The target is a putative plasmid stabilization protein from Nostocales, or possibly one domain of it. The site is a mostly helical surface with a short strand alongside, and the binder is a nanobody.

Target sequence: MWKVEYTKKFLKELADLPQDVQARIEPIVFQELESENPFDLGYLQKMKGYDDKYKIRVGDYRIGISIDKETQTLICQRVAHRKDIYRTFP

Starting nanobody: QLQLVESGGGLVQAGGSMRLSCAASGTEPIVVAGWHRQAPGKQRELVAKIFTKGTNYDDSVKGRFTISRDNTKNTVYLQMNSLKVEDTAVYYCAAFFLIENAGAYWGQGTQVTVSS

A model of the two together, with the target as the first chain:
Amino acid sequence: MWKVEYTKKFLKELADLPQDVQARIEPIVFQELESENPFDLGYLQKMKGYDDKYKIRVGDYRIGISIDKETQTLICQRVAHRKDIYRTFP
Amino acid sequence: QLQLVESGGGLVQAGGSMRLSCAASGTEPIVVAGWHRQAPGKQRELVAKIFTKGTNYDDSVKGRFTISRDNTKNTVYLQMNSLKVEDTAVYYCAAFFLIENAGAYWGQGTQVTVSS
Repeated sequence: MWKVEYTKKFLKELADLPQDVQARIEPIVFQELESENPFDLGYLQKMKGYDDKYKIRVGDYRIGISIDKETQTLICQRVAHRKDIYRTFP
Repeated sequence: QLQLVESGGGLVQAGGSMRLSCAASGTEPIVVAGWHRQAPGKQRELVAKIFTKGTNYDDSVKGRFTISRDNTKNTVYLQMNSLKVEDTAVYYCAAFFLIENAGAYWGQGTQVTVSS
């Protein structure tokens, strides 16, 4: 079972997104990612050049995720519009 | 110390109603919360989850159970109507708080017993 953790910055950024975007993202990050193998869900895209960084695409928005394989933990780090997210993530 | 404390469980006849409460002991806001249950010999299962922009229910409780929250009291509720013997379980509250690098916090559980 993979664990999911959230940074305070991620939670604040999520709260600032448009209401319809929040409604689409919340079930993914707070429910679906808490699965036996979240990599089988099809949401996680590995970021080129990084062994431990992933993204999830939700419309024009991106969720930046890091993983800790030793503890089997996904960390939701950032969320923003695709034009903005890569300024801060990874 | 941040804790979740469930209350409101007990014994109820089938067809009856019961309201569970889950209060956070600290000042940090609840972001997302849910109720899970575990019947004897079964795995813990999600019953209901409340997000900032919606709710989600297990199919077995839709139309009978309602999750709600009172952010001024940092408290989450589960209203259970039309209770069935199959609803007998220990009910656990779980929540994510607005704090750095938090996983889910879990309550101790409260027993709900539905008699025929």

All structures and binding outcomes here are computed predictions, not measurements. Numbering is sequential along each chain. Each design is compared with the parent sequence, the best one so far.

## Design 1: L98F

Q: Does L98F confer improved recognition of the target?

A: Yes, predicted recognition improves. In the binder's CDR3, Leu98 touches target Leu11, whereas Phe98 also reaches Lys8 and Lys12. The broader ring probably covers more of this helix, including the lysines' hydrocarbon stems. L98F is carried forward.

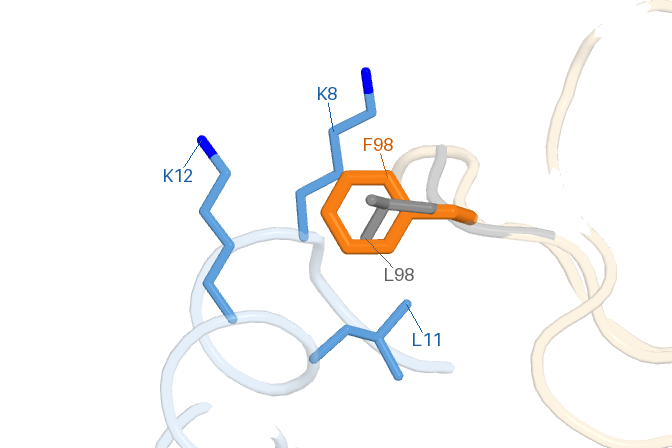
L98F beside target Lys8, Leu11 and Lys12, with the old side chain gray, the new one orange and target residues blue. Only one of the repeated predictions is pictured each time, with dashes for its possible hydrogen bonds; some don't hold up in repeat predictions, and the text doesn't count them.

## Design 2: F96V

Q: Say F96V is introduced. Gain, loss, or no real change in binding?

A: A large predicted gain. CDR3's Phe96 lies against target Tyr6, Phe30 and Glu34. Valine keeps the two aromatic contacts, and binder Ala102 gains a backbone-to-backbone hydrogen bond with Tyr6. The smaller side chain may let the loop settle against the target's strand. F96V joins the parent sequence.

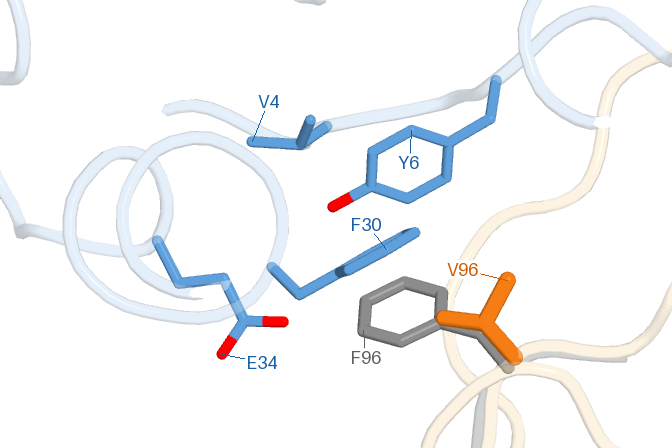
F96V with target Val4, Tyr6, Phe30 and Glu34.

## Design 3: N101H

Q: Is binding impaired by N101H?

A: No, it is predicted to be preserved. CDR3's Asn101 pairs its backbone with that of target Tyr6, while histidine hydrogen-bonds to Glu5 instead. Binder Glu100 also loses its bond to the backbone of target Lys8. The changes may roughly cancel, and the parent sequence stands.

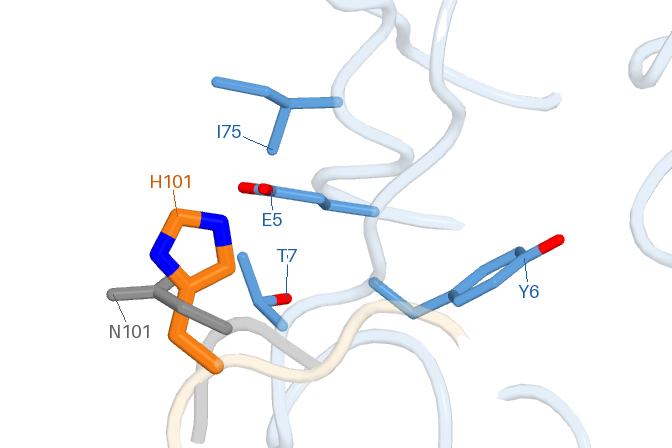
N101H with target Glu5, Tyr6, Thr7 and Ile75.

## Design 4: V31G and G103D

Q: Is complex formation favoured or disfavoured by V31G with G103D?

A: Strongly disfavoured in the prediction, which cannot place this binder reliably. In the parent sequence, CDR1's Val31 rests on target Leu11 and Phe30, and CDR3's Gly103 grazes Val4 and Glu5. Lost hydrophobic contact or repulsion between aspartate and Glu5 could be responsible, but the effects cannot be separated. Neither substitution is kept.

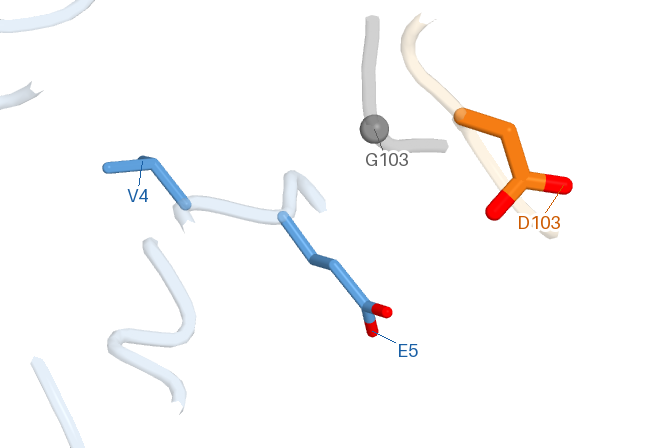
G103D, drawn on the parent's pose, near target Val4 and Glu5.

## Design 5: V32Y

Q: If V32Y were made, would binding suffer?

A: Yes, modelled binding suffers. CDR1's Val32 sits against target Phe30. Tyrosine keeps that contact and hydrogen-bonds to the Phe30 backbone, but binder Lys53 and Asn56 lose their bonds to target Glu26 and Gln31. Its bulk may displace CDR2. Val32 stays.

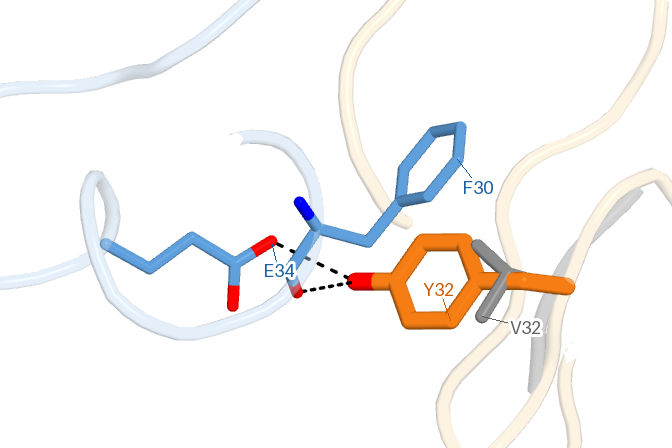
V32Y with target Phe30 and Glu34.

## Design 6: V32M

Q: Is binding preserved in the V32M variant?

A: No, predicted binding is reduced. Methionine meets target Phe30 as valine does, so the contacts offer no explanation. A long, flexible side chain may fit less well than a compact one. The substitution is dropped.

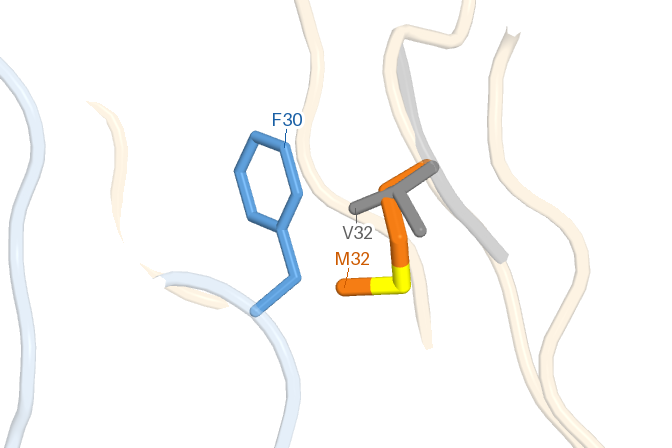
V32M beside target Phe30.

## Design 7: V32F

Q: Does V32F improve recognition of the target?

A: No, computed recognition worsens greatly. The ring still touches target Phe30, but the binder's framework Leu46 and CDR2 Asn56 both lose contact with target Gln31. Crowding would fit all three larger replacements, though it does not explain why phenylalanine fares worse than tyrosine. Val32 is retained.

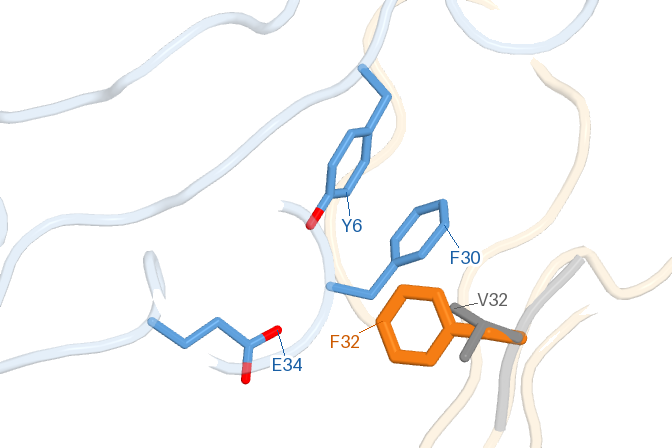
V32F with target Tyr6, Phe30 and Glu34.

## Design 8: K49R

Q: Say the binder carries K49R. Gain, loss, or no real change?

A: No real change in predicted binding. Either side chain at this CDR2 position forms a salt bridge with target Glu34, though arginine hydrogen-bonds to Gln31 in place of the Phe30 backbone. The shared positive charge probably matters most. Lys49 stays.

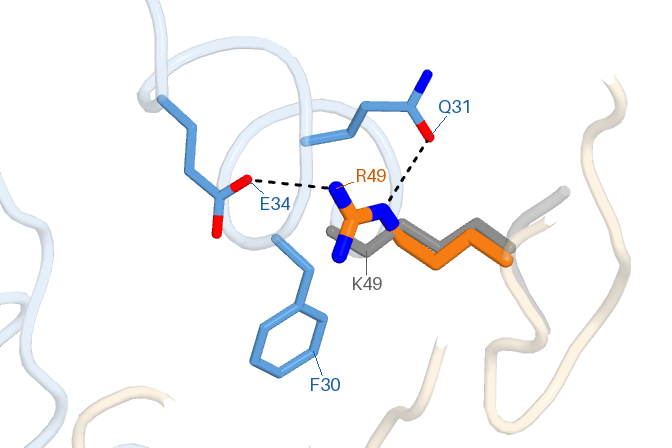
K49R with target Phe30, Gln31 and Glu34.

## Design 9: N101Y and G103P

Q: Is binding impaired by N101Y with G103P?

A: No, modelled binding is preserved. Binder Tyr101 keeps the backbone bond to target Tyr6 and adds contacts with Thr7 and Ile75, while Pro103, like glycine, only skims the strand. Binder Val96 loses touch with target Phe30. The added contacts bring no evident net benefit, and neither substitution is kept.

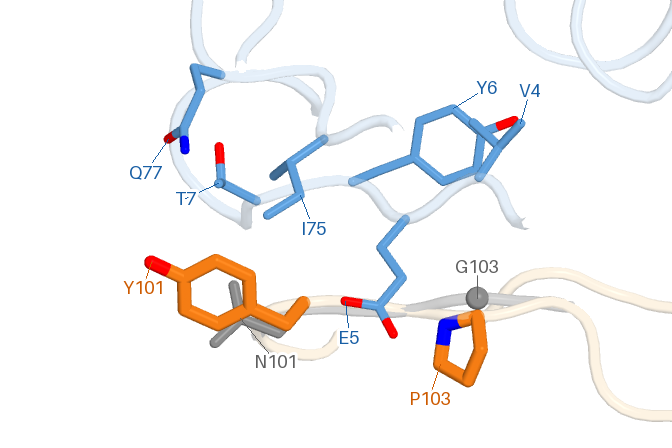
N101Y and G103P with target Val4, Glu5, Tyr6, Thr7, Ile75 and Gln77.

## Design 10: K53S

Q: Does K53S favour or disfavour complex formation?

A: Neither; predicted formation is essentially unaffected. In CDR2, serine gives up lysine's contact with target Gln19, keeps Ala23, and adds a hydrogen bond to Glu26 alongside the existing backbone one. This looks like an even trade, so the parent sequence stands.

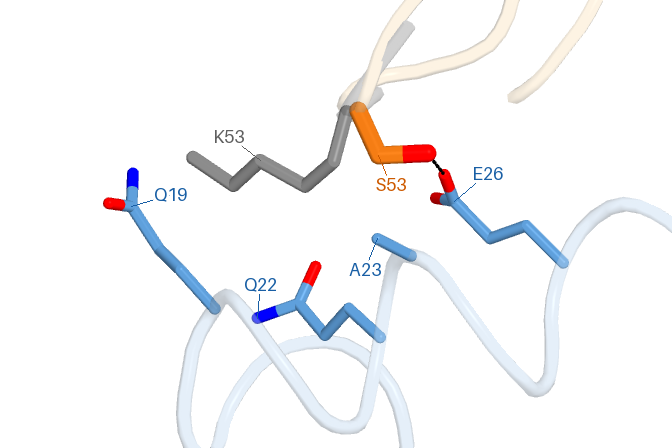
K53S with target Gln19, Gln22, Ala23 and Glu26.

## Design 11: A102V

Q: If A102V were made, would binding suffer?

A: Yes, it is expected to suffer. Both residues at this CDR3 position make the backbone bond with target Tyr6, so the contacts leave the loss unexplained. A branched side chain may be awkward so near the strand. Ala102 stays.

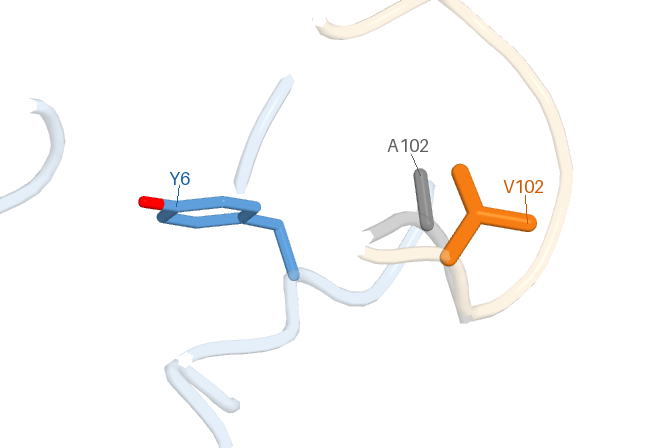
A102V beside target Tyr6.

## Design 12: K53Y and G103Y

Q: Is binding preserved with both K53Y and G103Y?

A: Preserved and improved, by prediction. Binder Tyr53 keeps the backbone bond to target Glu26 and spreads over Gln22 as well as Gln19 and Ala23, while Tyr103 only brushes Val4 and Glu5. Binder Ala102 now nestles against target Tyr6, although binder Glu100 and Asn101 lose hydrogen bonds and Val96 leaves target Phe30. Wider coverage of the helix may help, but neither substitution can be credited alone. Both are carried forward.

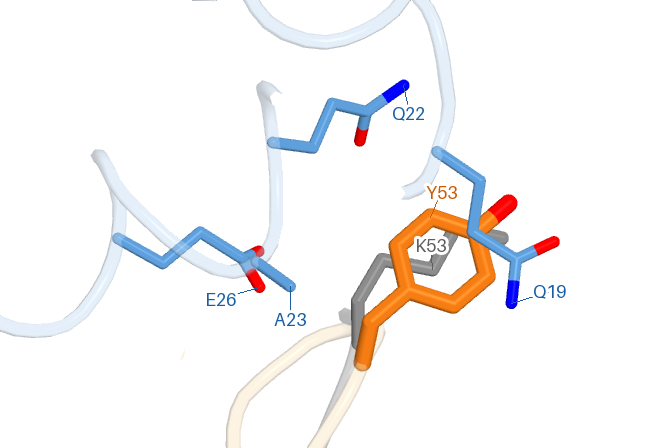
K53Y with target Gln19, Gln22, Ala23 and Glu26.

## Design 13: T52H

Q: Does T52H confer improved recognition?

A: No; computed recognition is about the same. CDR2's Thr52 bonds to target Glu26 through both backbone and side chain. Histidine keeps the backbone bond and reaches Gln22 instead with its side chain, apparently a fair exchange. Thr52 stays.

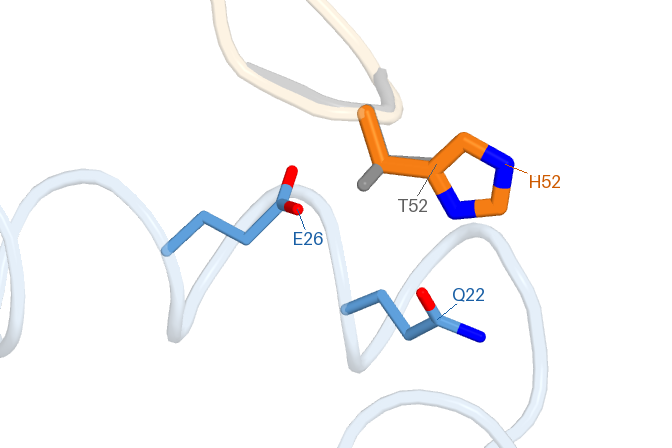
T52H with target Gln22 and Glu26.

## Design 14: Y53R

Q: Say Y53R is made. Gain, loss, or no real change?

A: No real change is predicted. Arginine covers target Gln19, Gln22 and Ala23 as tyrosine does, retains the backbone bond to Glu26, and adds a hydrogen bond to Gln22. Its long stem may stand in for the ring. The parent sequence keeps Tyr53.

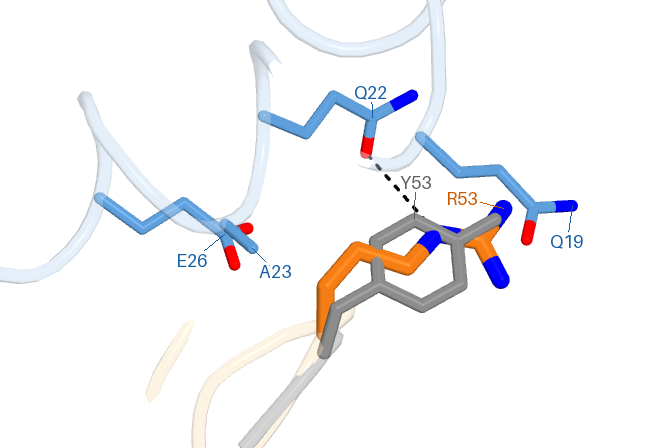
Y53R with target Gln19, Gln22, Ala23 and Glu26.

## Design 15: Y103I

Q: Is binding impaired by Y103I?

A: No, predicted binding holds. Isoleucine lies against target Glu5, which tyrosine hardly reaches, and binder Asn101 joins it there. Such contact with a charged residue at the rim probably adds little. Tyr103 stays.

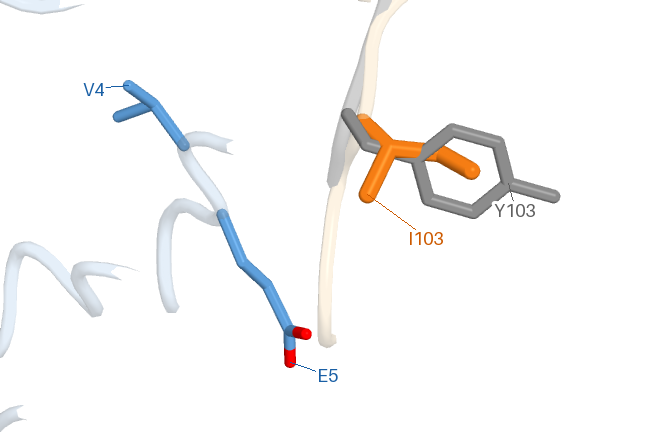
Y103I with target Val4 and Glu5.

## Design 16: F97V and F98R

Q: Is complex formation favoured or disfavoured by F97V with F98R?

A: It is predicted to be strongly disfavoured. CDR3 position 97 scarcely meets target Leu11 either way. Phe98's close fit against target Lys8, Leu11 and Lys12 gives way to glancing arginine contacts, and binder Glu100 loses Lys8. Lost packing and repulsion from the lysines are plausible causes, but F97V could also alter the loop. Neither is kept.

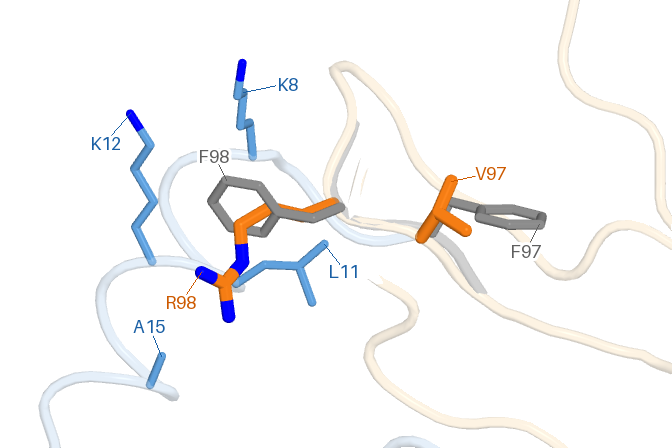
F97V and F98R with target Lys8, Leu11, Lys12 and Ala15.

## The resulting binder

Design 12 ranks best overall. It carries K53Y, F96V, L98F and G103Y, and is predicted to bind far better than the start, with a confidently modelled interface.

Final sequence: QLQLVESGGGLVQAGGSMRLSCAASGTEPIVVAGWHRQAPGKQRELVAKIFTYGTNYDDSVKGRFTISRDNTKNTVYLQMNSLKVEDTAVYYCAAVFFIENAYAYWGQGTQVTVSS

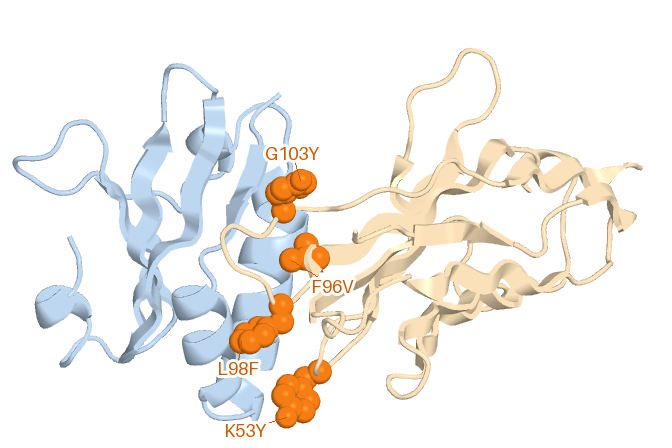
The whole complex, with the target pale blue, the binder pale orange and side chains that differ from the start as orange spheres.

## What this target wants

The predictions favour compact hydrophobic side chains at the centre of the interface: binder Val31 and Val32 against target Phe30, and Val96 and Ala102 against target Tyr6. An aromatic ring at binder position 98 suits the target's Lys8, Leu11 and Lys12 patch.

Around this centre, the favoured designs keep a positive charge at binder position 49 for target Glu34, and backbone bonds from positions 52 and 53 to target Glu26. Binder Phe51 covers target Glu26, Pro27 and Phe30, and binder Leu46 and Asn56 meet target Gln31, though these three are never varied. Binder positions 52, 53, 101 and 103 accept several kinds of side chain.

The predictions argue against extra bulk at binder positions 32, 96 and 102, and against the pairs V31G with G103D and F97V with F98R, each of which removes hydrophobic contact and puts like charges near each other.